# Shaping a nanobody against a Nostoc acyl carrier protein

The target is an acyl carrier protein from Nostoc, possibly a single domain of a larger chain.

Target sequence: MELENLQIDSTLKISEVLKTKVTVAEIQAWLISYLASALEIASDEIDVTLPLHSYGLDSSAAVSLTGDLGDFLECQLEPDLLIDYPTIEALAQHLGDIEEITL

Starting nanobody sequence: QLQLVETGGGLVKPGGSLRLSCVVSGFTIFLLALAWVRQAPGKELEWVSTIMAFAGTTYYEDSVRGRFTISTDNAKNTLYLQMSSLKPEDTAVYYCARVGALNGRYVLGSGPWGQGTQVTVSS

Here is the predicted structure of the unmutated complex.
């Protein structure tokens, strides 16, 4: 049994059949789900146009959010990114644009 | 620490059904993208299905579309693969795996991997 021998990008079939890129819509959906879970409210109560700090997110939560988002996107994200992109909508659009460029 | 444990495999006749389970611990399944992959004897790993739990979207390899259904139960933190109309070519060890994003593309994570669950379809 070959366990623990599997590698990222080891199967051509995965790269052929999955979507080729992460979309803005998927990043936005992730952020909605994250915030809704953190606030213990329904996802449909999240307004993607409101500043994240209006939900009571402090510096510690910003570090946690950007850390967890970076884990999902497999990249390092600085918490001060939220200064320039303070809404779910703006942040998801920015990160989706970066993913487009790096492809 | 993220852990994935596959169960539910077994021996079934062609045309039969099985439901595989992948119990997720160390992280909430709702924030994950997860896949089922399989490896038949002497073959390379083959992607089967993916679910983006946070987006509510699912994807299937062509040979299983219409026969297999991927789903989650967030309350049990568990991923499922409902398999029906099973064929001998579905015989494999099935693994669940984290899907990540590398350079803007979805890829299989490097680990952790469980031991998998054997599915054998034979008369």
């Amino acid at each position: 049994m070959e366990l623990e021998n599997l590698q990222i990008d080891s199967t051509l079939k995965i790269s052929e059949v999955l979507k080729t890129k992460v979309t803005v819509a998927e990043i936005q959906a992730w952020l909605i789900s994250y915030l809704a879970s953190a606030l213990e409210i329904a996802s449909d109560e999240i307004d993607v146009t409101l500043p994240l700090h209006s939900y009571g997110l402090d510096s510690s939560a910003a570090v946690s959010l950007t850390g967890d988002l970076g884990d999902f996107l497999e990249c390092q994200l600085e918490p001060d990114l939220l200064i320039d992109y303070p809404t779910i909508e703006a942040l998801a659009q920015h990160l989706g644009d970066i993913e487009e460029i790096t492809l | 620490q993220l852990q994935l444990v596959e169960t539910g495999g077994g021996l079934v006749k062609p045309g039969g059904s099985l439901r595989l389970s992948c119990v997720v611990s160390g992280f909430t399944i709702f924030l994950l993208a997860l896949a089922w992959v399989r490896q038949a004897p002497g073959k390379e790993l083959e992607w089967v299905s993916t679910i983006m739990a946070f987006a509510g979207t699912t994807y299937y390899e062509d040979s299983v579309r219409g026969r297999f259904t991927i789903s989650t139960d967030n309350a049990k933190n568990t991923l499922y693969l409902q398999m029906s109309s099973l064929k001998p070519e579905d015989t494999a060890v099935y693994y669940c795996a984290r899907v990540g994003a590398l350079n803007g593309r979805y890829v299989l994570g490097s680990g952790p991997w469980g031991q998998g669950t054997q599915v054998t379809v034979s008369s």

The site on the target includes a helical stretch from K13 to L18, a loop from K19 to V22, a helical face bearing E26, A29, W30, S33, Y34 and S37, and a patch from D71 to E74. Numbering runs sequentially along each chain and follows no antibody scheme.

Each variant carries one or two substitutions in the binder and is compared with the template, the best design so far. Every structure and binding outcome here is predicted by computation, and none is measured.

## 1. F54->M

Problem: Binder F54, in CDR2, rests against target E26, A29, W30 and F72. Is the F54->M variant predicted to bind more strongly than the template?

Solution: No, it is predicted to be weaker, and it finds no reliable pose. A flexible methionine probably fits beside the target's aromatic residues less well than a flat ring does.

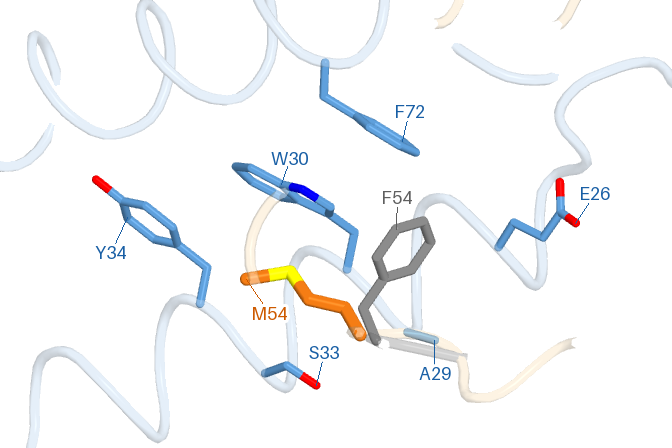
F54->M, with the old side chain gray, the new one orange, and target E26, A29, W30, S33, Y34 and F72 blue. In every panel, a dashed line is a polar contact in that particular model; only those that persist from model to model count as bonds in the text.

## 2. Y106->I

Problem: Binder Y106, in CDR3, touches target V22, E26 and F72 and hydrogen-bonds to E26. So if I introduce Y106->I, does predicted binding go down?

Solution: No, it holds steady in the model, and the template stays. Isoleucine meets target L18, T20 and V22, with a backbone hydrogen bond to T20. Elsewhere, binder M52 and A55 replace F54 against target E26, and binder R98 gains a salt bridge to target E74. Gains and losses may cancel.

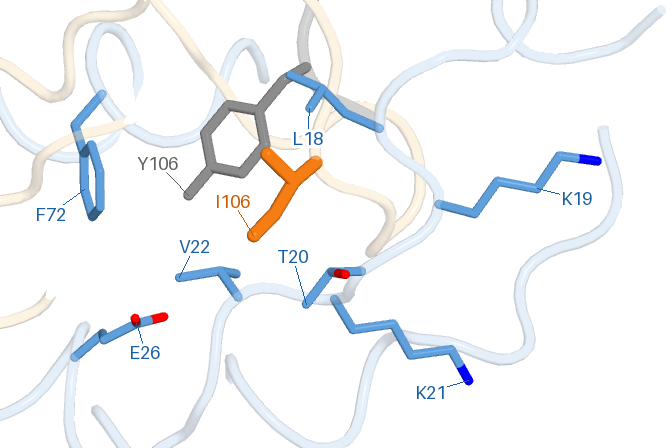
Y106->I beside target L18, T20, V22, E26 and F72.

## 3. F30->Y + L31->R

Problem: In CDR1, binder F30 touches target S33, while binder L31 touches target S33 and Y34 and makes a backbone hydrogen bond to W30. Would F30->Y + L31->R be expected to bind less well than the template?

Solution: Yes, less well, with no dependable pose predicted. Added polarity may suit this helical face poorly, though the two substitutions cannot be judged separately here.

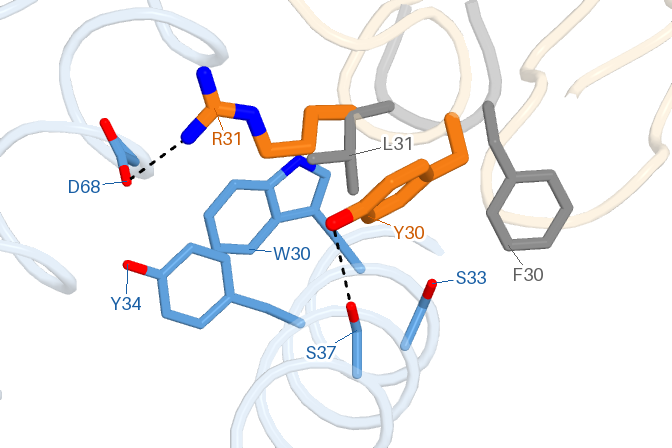
F30->Y + L31->R near target W30, S33, Y34 and S37.

## 4. F54->M + L108->W

Problem: Binder F54 lies against target E26, A29, W30 and F72, and binder L108, in CDR3, against target I14. Does F54->M + L108->W improve complementarity at the interface?

Solution: No, predicted binding worsens and the placement is uncertain. F54->M is unfavorable alone, so all we learn about the tryptophan is that it does not rescue it.

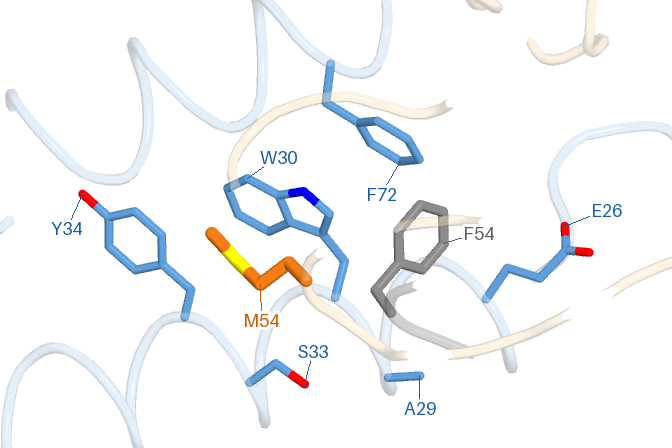
F54->M among target E26, A29, W30 and F72.

## 5. G104->I

Problem: Binder G104, in CDR3, hydrogen-bonds through its backbone to target V22 and E99. Is G104->I a stronger binder than the template in the prediction?

Solution: No, it is computed to be about equivalent and is not kept. Its pose is too uncertain to show whether those bonds survive, so the contacts offer no explanation.

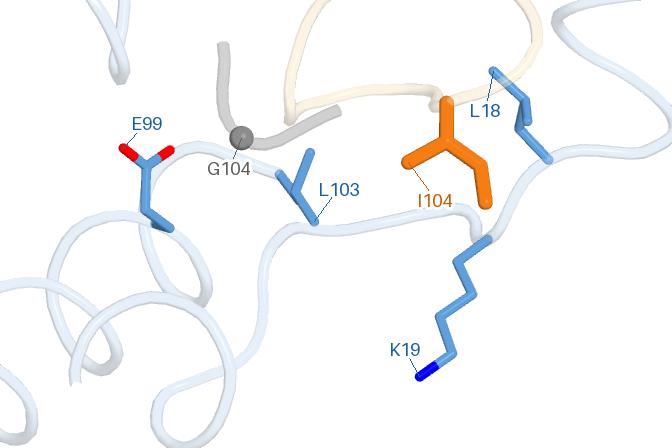
G104->I laid onto the template's pose, near target L18, K19, E99 and L103.

## 6. F54->L

Problem: Return to binder F54, set against target E26, A29, W30 and F72. If I introduce F54->L, does predicted binding go down?

Solution: Yes, the prediction drops, and no clear pose emerges. Leucine and methionine are both hydrophobic, so this position seems to depend on the ring's size or shape as well.

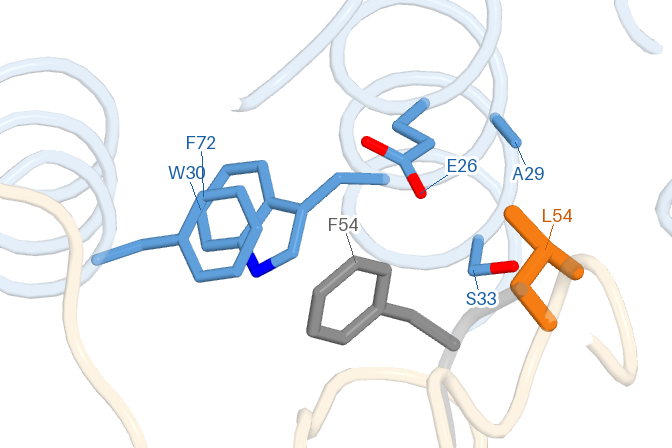
F54->L facing target E26, A29, W30, S33 and F72.

## 7. G100->R

Problem: Binder G100, in CDR3, only grazes target F72 and E74. Would G100->R be predicted to bind less well than the template?

Solution: Yes, the model has it binding less well, without a settled pose. Target E74 offers an opposite charge, but there may be no room for arginine, or the loop may need glycine's flexibility.

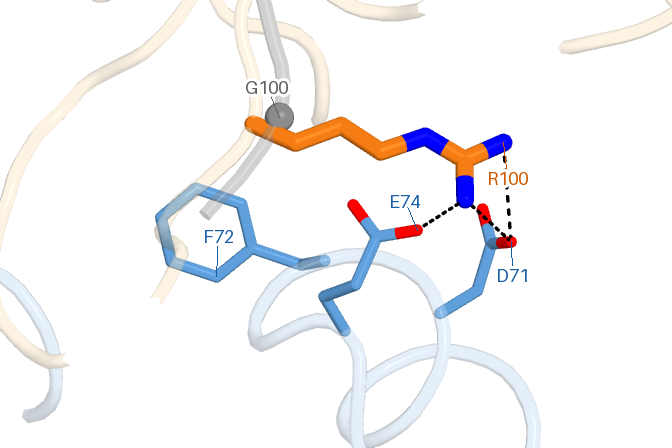
G100->R near target D71, F72 and E74.

## 8. M52->L + R105->Y

Problem: Binder M52, in CDR2, brushes target E26, and binder R105, in CDR3, leans on target L103. Does M52->L + R105->Y improve the fit to the target?

Solution: Yes, predicted binding improves greatly, and this variant becomes the template. Binder L52 sits against target E26, and binder Y105 lies along target K19, T20 and K21. Binder F30 and L31 gain contacts with target S37 and W30, respectively, and binder R98 forms a salt bridge with target E74, while binder Y95 leaves target L3. Broader packing is a plausible cause, but neither substitution is tested alone.

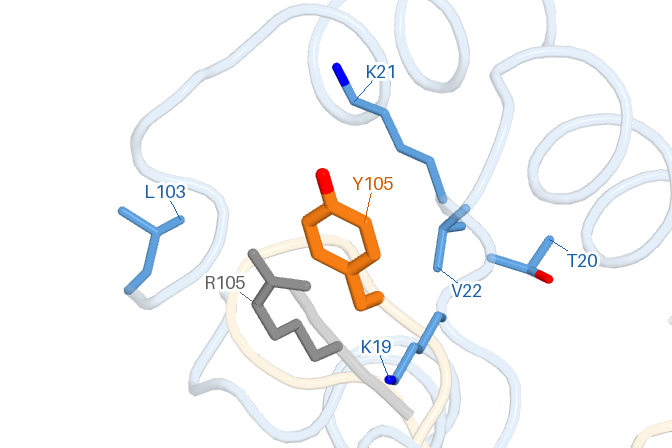
R105->Y with target K19, T20, K21, V22 and L103.

## 9. Y106->S + V107->R

Problem: Binder Y106 now touches target L18, T20, K21, V22, E26 and F72, hydrogen-bonding to T20 and E26. Its neighbor V107 touches target S15. Is Y106->S + V107->R predicted to be stronger than the template?

Solution: No, it is predicted to be far weaker, with no trustworthy pose. Serine probably cannot cover the surface that tyrosine does, although the arginine may share the blame.

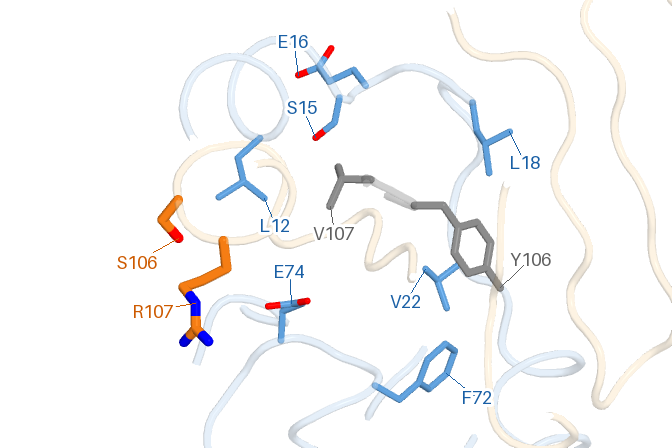
Y106->S + V107->R laid onto the template's pose, near target S15, L18, V22 and F72.

## 10. Y105->T + S110->T

Problem: In CDR3, binder Y105 covers target K19, T20 and K21, while binder S110 scarcely reaches target I8. So if I introduce Y105->T + S110->T, does predicted binding fall?

Solution: No, computed binding holds steady, and the template stays. Binder T105 retains contact with target K19, and binder T110 just skims target E4. The ring at 105 appears dispensable, at least in this pairing.

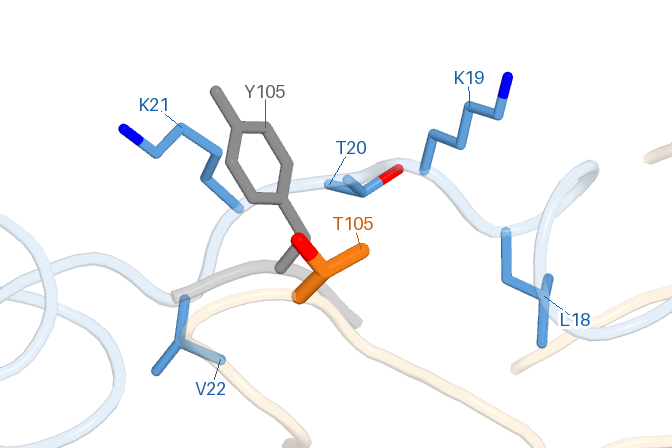
Y105->T alongside target K19, T20 and K21.

## 11. T28->P

Problem: Binder T28, in CDR1, has no lasting contact with the target. Would T28->P be expected to bind less well than the template?

Solution: No, it is expected to bind better, and it becomes the template. Proline makes no consistent contact either, and binder W113 loses its contact with target I8, so the contacts do not explain the gain. Proline may stiffen CDR1 in a useful shape.

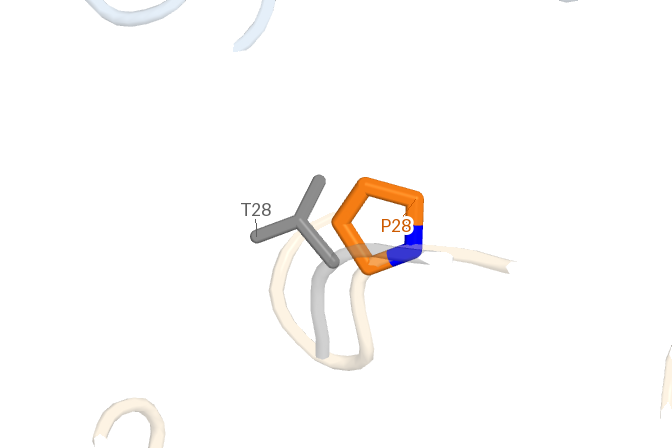
T28->P, with no target residue close enough to draw.

## 12. R98->N

Problem: Binder R98, in CDR3, forms a salt bridge with target E74. Does R98->N improve complementarity?

Solution: No, predicted binding is essentially unchanged, and arginine stays. The pose shifts, and asparagine finds no stable partner on the target. The salt bridge seems to add little, perhaps because pairing the charges barely repays the cost of stripping away their water.

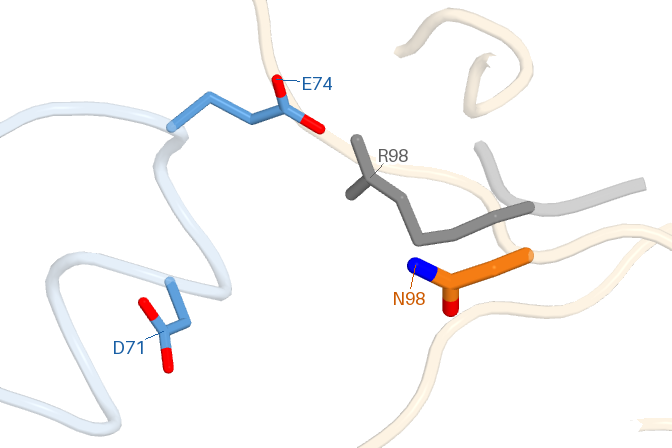
R98->N near target D71 and E74.

## 13. Y105->W + Y106->N

Problem: Binder Y105 and Y106 together cover target L18 through V22, with Y106 also reaching target E26 and F72. Is Y105->W + Y106->N modelled as a stronger binder than the template?

Solution: No, it is modelled as far weaker. The binder moves, and neither new residue holds onto the target. Binder G104 loses its backbone bond to target V22, and the salt bridge to target E74 breaks, despite some new packing elsewhere. Since isoleucine is tolerated at 106 in an earlier template, a small polar residue there is a reasonable suspect, though never tested alone.

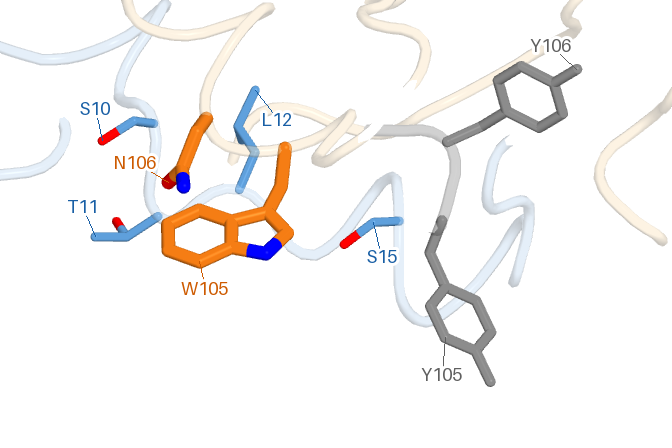
Y105->W + Y106->N, with the old binder laid onto the new pose, near target S10, T11, L12 and S15.

## 14. L31->K

Problem: Binder L31 nestles against target W30, S33 and Y34, with a backbone hydrogen bond to W30. If I introduce L31->K, does predicted binding go down?

Solution: Yes, it drops sharply in the model. In a shifted pose, lysine keeps the hydrogen bond but packs only against target Y34. Binder F30 loses target S33, and binder F54 loses target E26. This aromatic surface probably disfavors a charged side chain, which also fits the earlier variant containing L31->R.

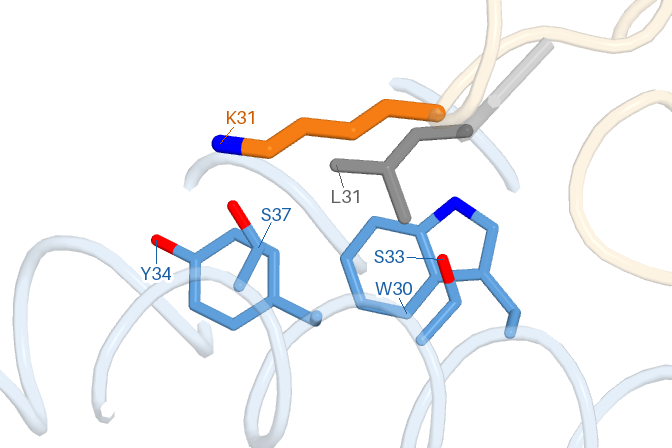
L31->K against target W30, S33, Y34 and S37.

## 15. F54->M

Problem: In the present template, binder F54 touches target E26, W30 and F72. Would F54->M be predicted to bind less well in this setting?

Solution: Yes, far less well, by the prediction. The pose changes, and methionine touches target A29 and W30 but misses E26 and F72. The ring likely spans this patch in a way that the aliphatic replacements cannot.

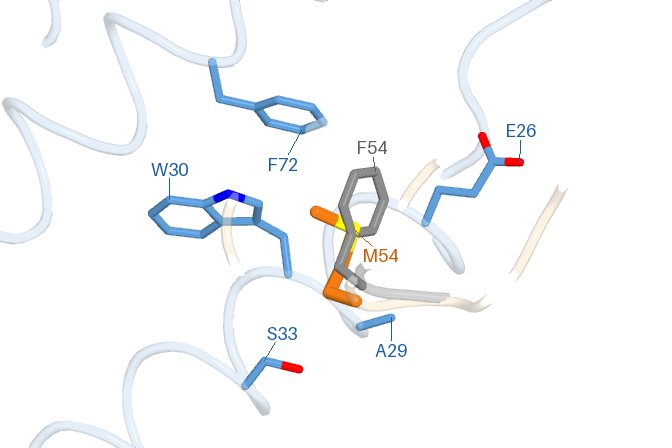
F54->M beside target E26, A29, W30, S33 and F72.

## 16. F27->R

Problem: Binder F27, in CDR1, rests on target D68. Does F27->R improve complementarity with this acidic region?

Solution: No, predicted binding is about the same, and the template stays. Arginine forms a salt bridge with target D71 as the pose shifts, and binder framework residue W47 gains contact with target I14. These may simply offset the lost ring contact.

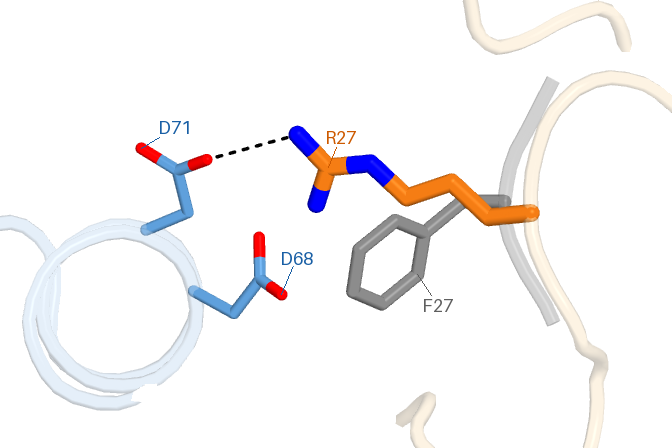
F27->R near target D68 and D71.

## 17. A101->R

Problem: Binder A101, in CDR3, touches target L73. Is the A101->R variant expected to bind more strongly than the template?

Solution: No, it is expected to be far weaker. Arginine reaches target V22, L73 and E74, and the pose shifts. Binder F54 gains a backbone hydrogen bond to target S33, but binder F27 leaves target D68, binder Y59 leaves target T20, and binder Y106 loses its backbone bond to that threonine. A long, charged side chain is probably costly between hydrophobic neighbors.

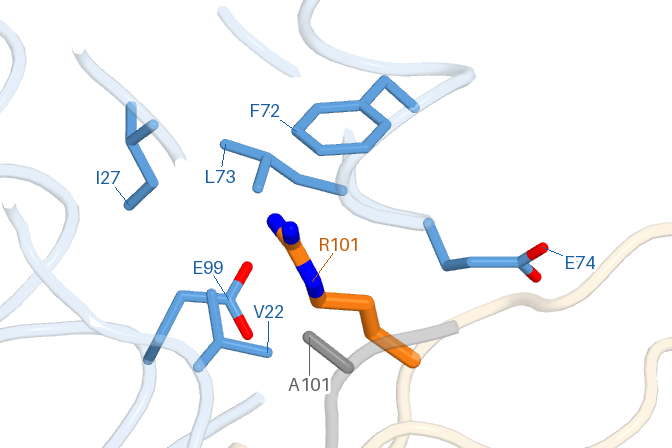
A101->R among target V22, I27, F72, L73 and E74.

## 18. A101->V

Problem: Take binder A101 again, with its methyl group beside target L73. So if I introduce A101->V, does predicted binding go down?

Solution: No, predicted binding goes up, and this variant becomes the template. Valine touches target V22 and L73 and makes a backbone hydrogen bond to E74. The pose shifts, with the same gain at binder F54 and losses at F27 and Y59 as with arginine. Here, though, binder Y106 keeps its bond to target T20 while giving up target F72. A compact hydrophobic side chain likely fills the space without burying a charge.

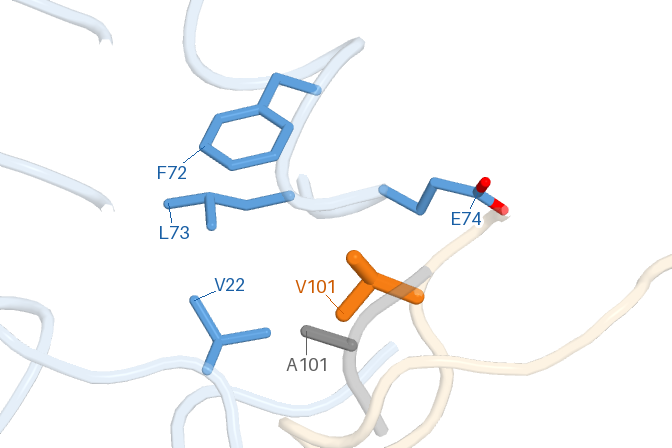
A101->V beside target V22, F72, L73 and E74.

## The resulting design

The best design carries T28->P + M52->L + A101->V + R105->Y and is predicted to bind far better than the start, with a confidently modelled interface.

Final sequence: QLQLVETGGGLVKPGGSLRLSCVVSGFPIFLLALAWVRQAPGKELEWVSTILAFAGTTYYEDSVRGRFTISTDNAKNTLYLQMSSLKPEDTAVYYCARVGVLNGYYVLGSGPWGQGTQVTVSS

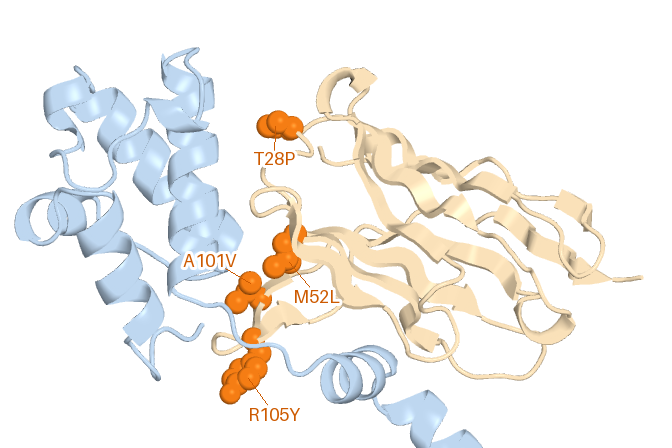
The whole final complex, with the target pale blue, the binder pale orange, and side chains that differ from the start as orange spheres.

## What this target wants from a binder

On the helical face around target W30, the predictions favor hydrophobic packing from an aromatic ring at binder 54 and leucine at 31. Between target V22 and L73, they favor a compact nonpolar residue at binder 101, with valine ahead of alanine. Proline at binder 28 is favored despite making no steady contact.

Along the target loop, binder G104 and Y106 supply backbone hydrogen bonds, and position 106 appears to need nonpolar bulk, from tyrosine or, in the starting design, isoleucine. Binder L52 and Y105 are favored as a pair, although threonine seems tolerated at 105.

The predictions argue against aliphatic replacements at binder 54, long positive side chains at 31, 100 and 101, and probably small polar residues at 106. Salt bridges to target D71 or E74 make little computed difference, so the preference is for close nonpolar packing supported by backbone hydrogen bonds.